Antibody variants against a bacterial DUF2442 domain-containing protein

The target is a bacterial DUF2442 domain-containing protein, its residues written without a prefix: MMHDIINAKYIDDYRIHLFFENSVNGILDFKEYINKKGLFSKFKDIDFFKNFYINKDIGTICWADNLDIAPETLYYKLTNENLPEWIEV

The starting antibody Fv has heavy (H:) and light (L:) chains, each numbered sequentially: VH: QVQLVQSGAEVKKPGASVKVSCKGSGYIFNMFYHHWVRQAPGQRLEWIGEIFPLIGYTKYNQKFKGRVTLTVDISASTAYMELSSLRSEDTAVYYCAREFFLDRLSWFDIWGQGTLVTVSS VL: DVVMTQSPLSLPVTPGEPASISCRSSQSLQRQMGINLLNWYLQKPGQSPQLLIYGGSNRASGVPDRFSGSGSGTDFTLKISRVEAEDVGVYYCMQGLEGPYTFGQGTKVEIK

Co-folded model of the target and the binder:
Amino acid sequence: MMHDIINAKYIDDYRIHLFFENSVNGILDFKEYINKKGLFSKFKDIDFFKNFYINKDIGTICWADNLDIAPETLYYKLTNENLPEWIEV
Amino acid sequence: QVQLVQSGAEVKKPGASVKVSCKGSGYIFNMFYHHWVRQAPGQRLEWIGEIFPLIGYTKYNQKFKGRVTLTVDISASTAYMELSSLRSEDTAVYYCAREFFLDRLSWFDIWGQGTLVTVSS
Amino acid sequence: DVVMTQSPLSLPVTPGEPASISCRSSQSLQRQMGINLLNWYLQKPGQSPQLLIYGGSNRASGVPDRFSGSGSGTDFTLKISRVEAEDVGVYYCMQGLEGPYTFGQGTKVEIK
Repeated sequence: MMHDIINAKYIDDYRIHLFFENSVNGILDFKEYINKKGLFSKFKDIDFFKNFYINKDIGTICWADNLDIAPETLYYKLTNENLPEWIEV
Repeated sequence: QVQLVQSGAEVKKPGASVKVSCKGSGYIFNMFYHHWVRQAPGQRLEWIGEIFPLIGYTKYNQKFKGRVTLTVDISASTAYMELSSLRSEDTAVYYCAREFFLDRLSWFDIWGQGTLVTVSS
Repeated sequence: DVVMTQSPLSLPVTPGEPASISCRSSQSLQRQMGINLLNWYLQKPGQSPQLLIYGGSNRASGVPDRFSGSGSGTDFTLKISRVEAEDVGVYYCMQGLEGPYTFGQGTKVEIK
């Protein structure tokens, strides 16, 4: 089932309030991404992190340099459901 | 019709507390941020804090830290602002407002009618 | 806190003439893609504030096209091309970039 992100609001630190098309919403902490390899290391720059937008074509949160996170990954983190093994960020 | 309706005017003595209500109608109340803003006579608007009912999120202007509490009754679609240890300079009209936001733009699209709180000795 | 400064603070106008209100912030309100977190509100006499302009330049629903917003970064302007009697009141700019959210001092527009 697709879980498109339709809106988001920066809260503080590495926390963002996400809104999904099915009305599920909540605050998610992105701090774990700071220690990931590649483009996610750019989150160490808090201004880069705060400058997100919603890409309606792919239904998820995006940053500069084509950095995005799969909406399914974020949905399962927010709802505490088990992440299917085929979903990666 | 989307609207916010606030409780009536209050007269209080210094040191007392006041609790102002703000009832929303015409929309799903718990899916929106609600803000409180006050305006003392002849002064600019001053932001007090925000609440998101569904998850219980609150944030306060540090100027009011320890004196203001924002709460919500989800079943009644009503937000409350309680301000304690009142001083004469807390005399103001208190507004609630709904925040609408999209793609990082946000604004207060609906305002309550305001509640005059007068603090006099 | 982000400091918002309006000028003028008092603006007597003749009906039918243009009016212009300046708002300056102590730090840039501009975000990615040219988005500016600056809103304009009008408080008519005896009323609560109402939204006029959001995001620096977008008119709210029902706002006449004689109102326009412009500017970016730290300097913003609200213009009324032809002031009407119903436009009297106090105009406020507001920043939505960082809490505590802050307003300008207000510009009182009145008919002279």

All structures and outcomes here are computed predictions, not measurements, and real binding may differ.

Step 1. What happens on changing H:Tyr33 to Asn and H:Tyr57 to Gly? Result: predicted affinity falls sharply, and the starting design remains the template, the best variant so far. H:Tyr33 lies against Lys9 and His17 and hydrogen-bonds to the latter, while H:Tyr57 covers Ile11 and Ile27. Without them, the antibody cannot be placed reliably. Stripping two rings from the target's strands probably explains this, though their shares cannot be separated.

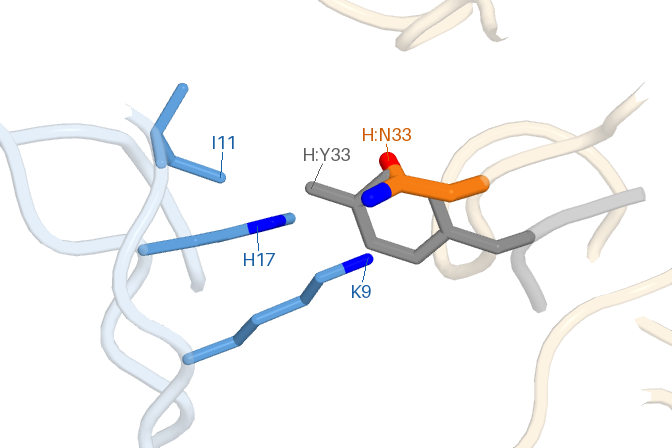
H:Tyr33 to Asn near Lys9, Ile11 and His17, with the old side chain gray, the new one orange and target residues blue. Dashes in these pictures mark polar contacts in a single prediction; the text counts only contacts that most of the models share.

Step 2. How about H:Met31 to Phe with H:Arg104 to Ser? Result: predicted affinity holds level, so the template stays. H:Met31 rests on Ser23, whereas Phe only grazes Ser23 and Phe19. Serine gives up the arginine's contacts with Asn51 and Phe52 and hydrogen-bonds to the Ile54 backbone. H:Asp103 loses its own bond to Ile54 but gains a salt bridge with Lys56, so gains and losses may cancel.

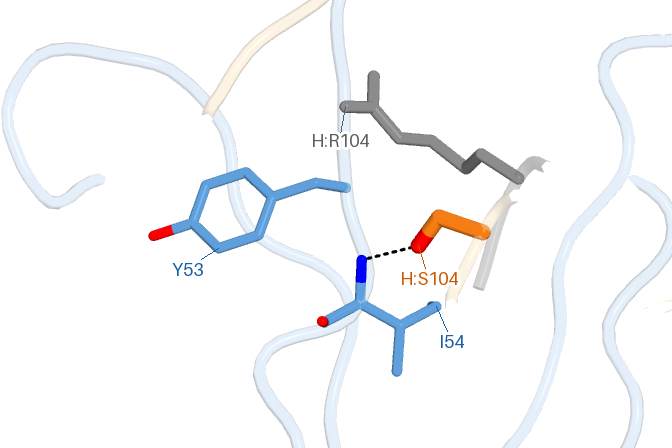
H:Arg104 to Ser beside Tyr53 and Ile54, with the old binder overlaid on the new pose.

Step 3. What comes of H:Asp103 to Gly and L:Arg31 to Leu? Result: the antibody is more likely to bind, by the model, and becomes the template. Glycine keeps the backbone hydrogen bond to Asn7 but drops the bond to Ile54. Leucine only brushes Asn51, yet it removes a positive charge from beside Lys50. Relief of that repulsion may help, as may glycine's flexibility, but neither mutation is tested alone.

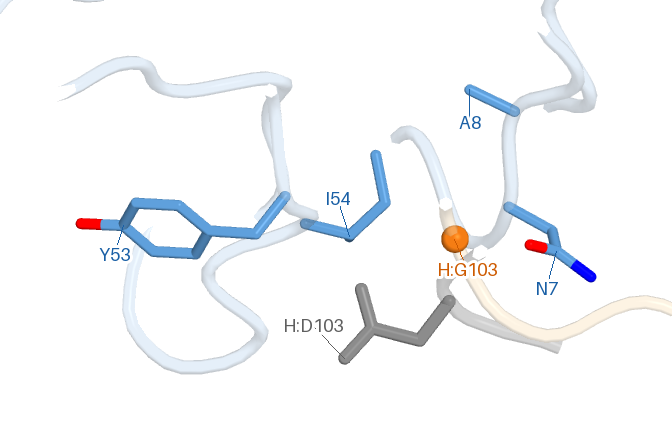
H:Asp103 to Gly, with Asn7, Ala8, Tyr53 and Ile54.

Step 4. What if H:Tyr33 goes to Gln and H:Phe101 to Trp? Result: predicted affinity drops steeply, and neither mutation is kept. In the template both rings touch Lys9, and H:Phe101 also meets Asn7, Ala8 and Phe19. The variant has no dependable binding position. Glutamine may be a poor substitute for a ring, tryptophan may be too bulky, or both.

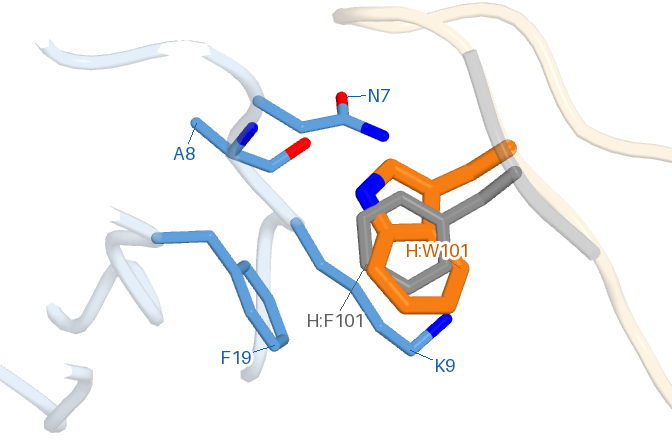
H:Phe101 to Trp, with Asn7, Ala8, Lys9 and Phe19.

Step 5. How does H:Phe101 to Tyr fare? Result: predicted affinity rises, giving a new template. Tyrosine still sits against Asn7, Lys9 and Phe19, but loses the Ala8 contact and the backbone hydrogen bond to Asn7. Nearby, H:Gly103 gains backbone-to-backbone bonds with Ile6 and Ala8, and H:Arg104 bonds to the Phe52 backbone. A few packing contacts go, so the benefit plausibly comes from the loop pairing better with the target's strand.

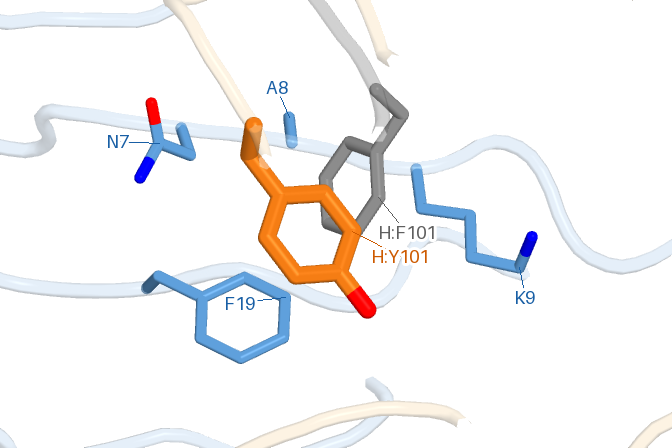
H:Phe101 to Tyr, with Asn7, Ala8, Lys9 and Phe19.

Step 6. What follows from L:Leu31 to Asn and L:Met33 to Tyr? Result: by the model, this variant is far less likely to bind, and the template stands. The new residues touch the same partners as the old, Asn51 and Tyr53 respectively. Between them, however, L:Gln32 loses its backbone hydrogen bond to Asn51 and its contact with Tyr53. That suggests a disturbed loop, though it hardly explains so large a fall.

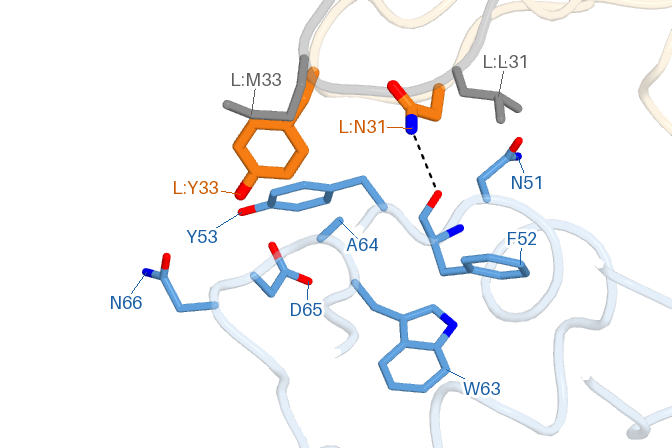
L:Leu31 to Asn and L:Met33 to Tyr, near Asn51, Tyr53, Trp63 and Ala64.

Step 7. What does H:Tyr33 to Met do? Result: predicted affinity plunges, so tyrosine stays. The model finds no convincing arrangement for the complex. Methionine is hydrophobic, but offers neither a flat ring for Lys9 and His17 nor tyrosine's hydrogen-bonding hydroxyl. This lone mutation suggests that hydrophobicity is not enough here.

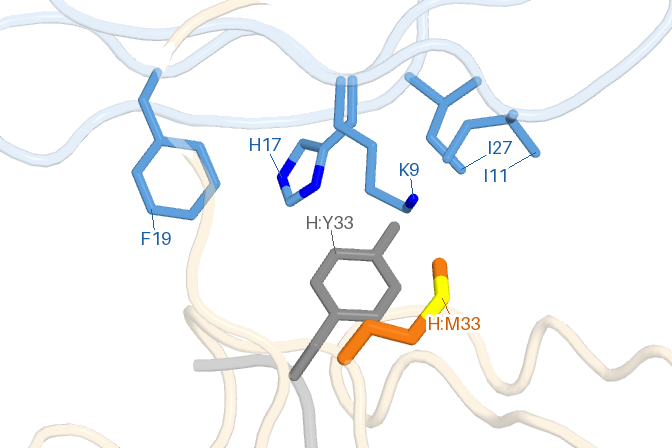
H:Tyr33 to Met, with Lys9, Ile11, His17, Phe19 and Ile27.

Step 8. And H:Met31 to His with H:Phe52 to Leu? Result: the model makes binding less likely, and both are dropped. Histidine loses the Ser23 contact and finds no lasting partner. H:Phe52 spans His17, Phe19 and Asn25, while the smaller leucine reaches only His17. Thinner coverage of the strands is the likely cost, from either mutation or both.

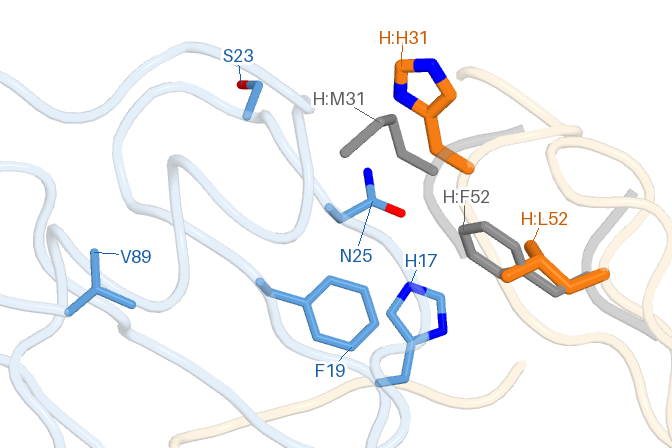
H:Met31 to His and H:Phe52 to Leu, near His17, Phe19, Ser23 and Asn25.

Step 9. What is the effect of H:Glu99 to Ser and H:Gly103 to Lys? Result: a large fall in predicted affinity leaves the template unchanged. H:Glu99 forms a salt bridge with Lys9, and the H:Gly103 backbone bonds to Ile6, Asn7 and Ala8. The variant's placement is too uncertain to read contacts from. Serine cannot supply the negative charge, and lysine may crowd the closely paired backbones.

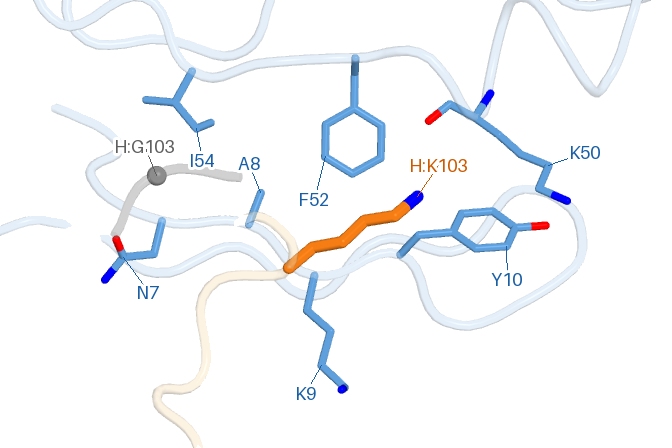
H:Gly103 to Lys near Asn7, Ala8, Tyr10 and Phe52, with the variant overlaid on the earlier design's pose.

Step 10. Where do H:Ile55 to Leu and L:Gln32 to Leu lead? Result: modelled affinity rises, and both mutations enter the template. H:Leu55 touches Ile27 just as isoleucine does. L:Leu32 keeps the backbone bond to Asn51 and the contacts with Asn51, Tyr53 and Ala64, and adds Trp63. A nonpolar side chain plausibly suits this aromatic patch, although the heavy-chain mutation may also contribute.

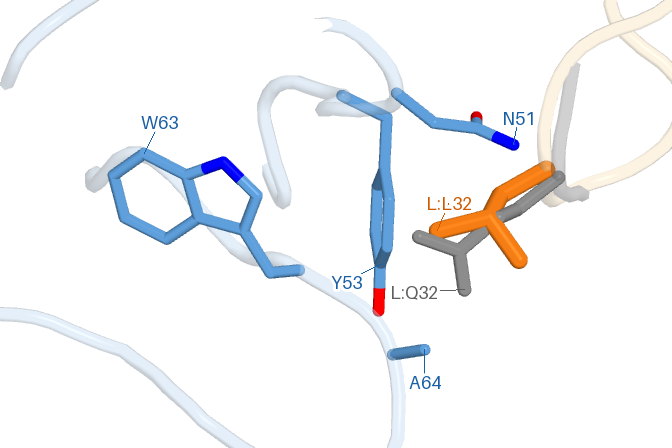
L:Gln32 to Leu, with Asn51, Tyr53, Trp63 and Ala64.

Step 11. What about L:Leu32 to Ile? Result: the model finds binding about as likely, and leucine stays. Isoleucine holds the same partners except Ala64. Elsewhere, L:Ile35 picks up Tyr53 and H:Tyr101 loses Phe19. The patch appears to accept either branched shape.

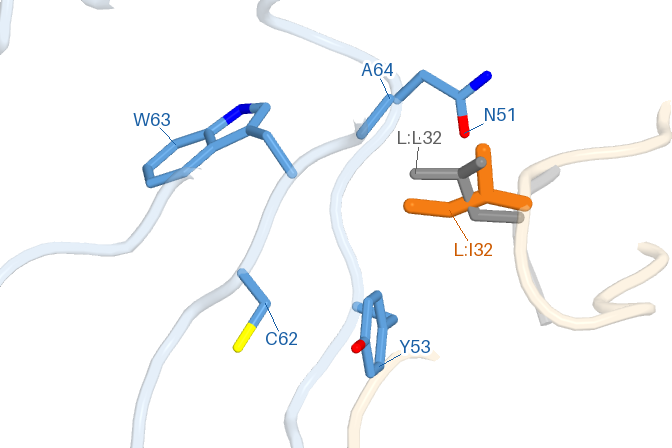
L:Leu32 to Ile, near Asn51, Tyr53, Trp63 and Ala64.

Step 12. How does the model respond to L:Met33 to Gln? Result: predicted affinity is essentially unchanged, and the template keeps methionine. Both side chains lean on Tyr53. Their similar length and flexibility may matter more here than polarity.

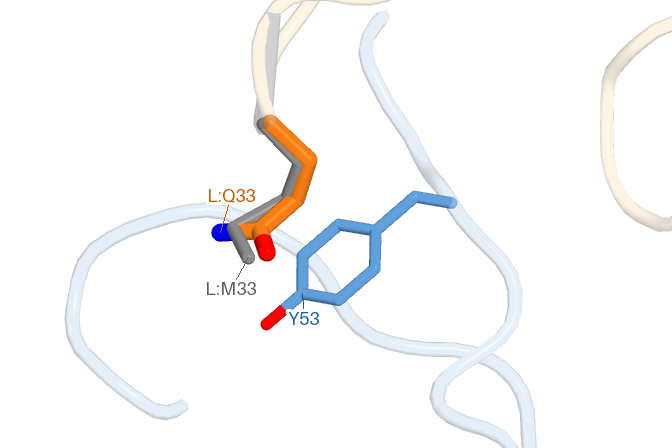
L:Met33 to Gln beside Tyr53.

Step 13. What happens with H:Arg104 to Met? Result: the antibody is much less likely to bind, by the model, so arginine remains. Arginine hydrogen-bonds to the backbones of Lys50 and Phe52; methionine touches both residues and Tyr10 without those bonds. The antibody shifts, H:Gly103 loses its bonds to Ile6 and Asn7, and H:Tyr57 leaves Ile27, despite new contacts elsewhere. A hydrogen bond from this side chain may anchor the loop, which would also fit the tolerated serine of step 2, albeit in a different background.

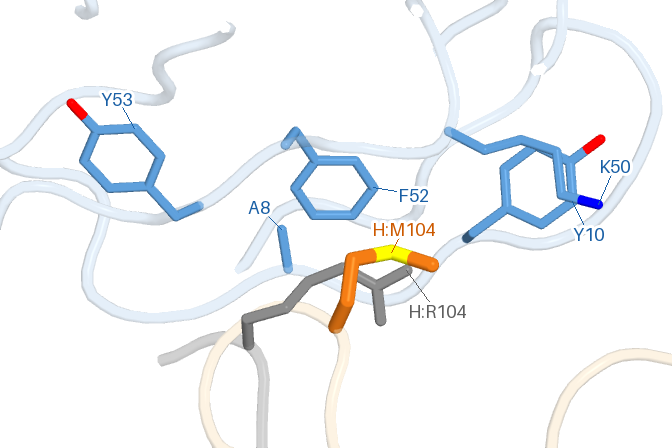
H:Arg104 to Met, near Tyr10, Lys50 and Phe52.

Step 14. What do H:Met31 to Glu and H:Tyr33 to Trp bring? Result: computed affinity stays about the same, and neither is adopted. Glutamate only skims Phe19 and Ser23, where methionine rests on Ser23. Tryptophan preserves the packing against Lys9 and His17 and the hydrogen bond to His17, and also reaches Ile11. Set beside Asn, Gln and Met, this points to a preference for an aromatic ring that can hydrogen-bond.

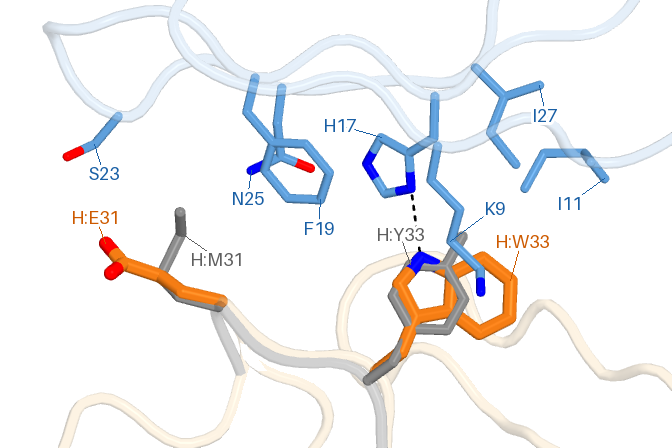
H:Met31 to Glu and H:Tyr33 to Trp, near Lys9, Ile11, His17, Phe19 and Ser23.

Step 15. How do H:Tyr101 to Ile and H:Leu102 to Asp fare? Result: predicted affinity rises, and the pair is carried forward. Isoleucine keeps the Asn7 and Phe19 contacts, adding Lys9 and a backbone bond to Asn7. H:Leu102 hardly reaches Asn7, whereas aspartate forms a salt bridge with Lys56. Either gain could be responsible, and a ring seems unnecessary at H:101.

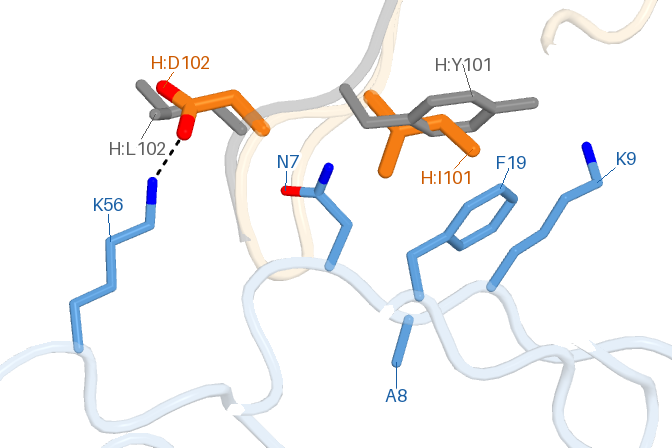
H:Tyr101 to Ile and H:Leu102 to Asp, near Asn7, Lys9, Phe19 and Lys56.

The best design overall comes from steps 3, 5, 10 and 15, with predicted affinity far above the start: VH: QVQLVQSGAEVKKPGASVKVSCKGSGYIFNMFYHHWVRQAPGQRLEWIGEIFPLLGYTKYNQKFKGRVTLTVDISASTAYMELSSLRSEDTAVYYCAREFIDGRLSWFDIWGQGTLVTVSS VL: DVVMTQSPLSLPVTPGEPASISCRSSQSLQLLMGINLLNWYLQKPGQSPQLLIYGGSNRASGVPDRFSGSGSGTDFTLKISRVEAEDVGVYYCMQGLEGPYTFGQGTKVEIK

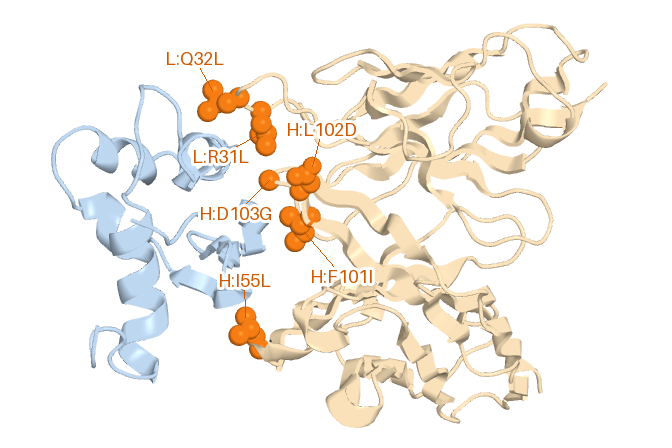
The final complex, with the target pale blue, the antibody pale orange and side chains that differ from the start as orange spheres.

What does this target want from a binder? The predictions favor aromatic cover for its strands: Tyr or Trp at H:33 against Lys9 and His17, supported by H:Phe52 and H:Tyr57. They also favor acidic partners for its lysines, with H:Glu50 and H:Glu99 at Lys9, H:Asp102 at Lys56 and L:Glu98 at Lys50.

In the third heavy-chain loop, the favored arrangement has H:Ile101 against Asn7, Lys9 and Phe19, H:Gly103 pairing with the target's backbone, and a hydrogen-bond donor such as Arg at H:104. On the light chain, Leu or Ile at L:32 suits Tyr53 and Trp63.

The predictions argue against a nonaromatic residue at H:33 and methionine at H:104. Less certainly, since these come from paired mutations, they discourage shrinking H:Phe52 or H:Tyr57, removing the charge of H:Glu99, putting lysine at H:103, placing a positive charge beside Lys50, and combining L:Asn31 with L:Tyr33.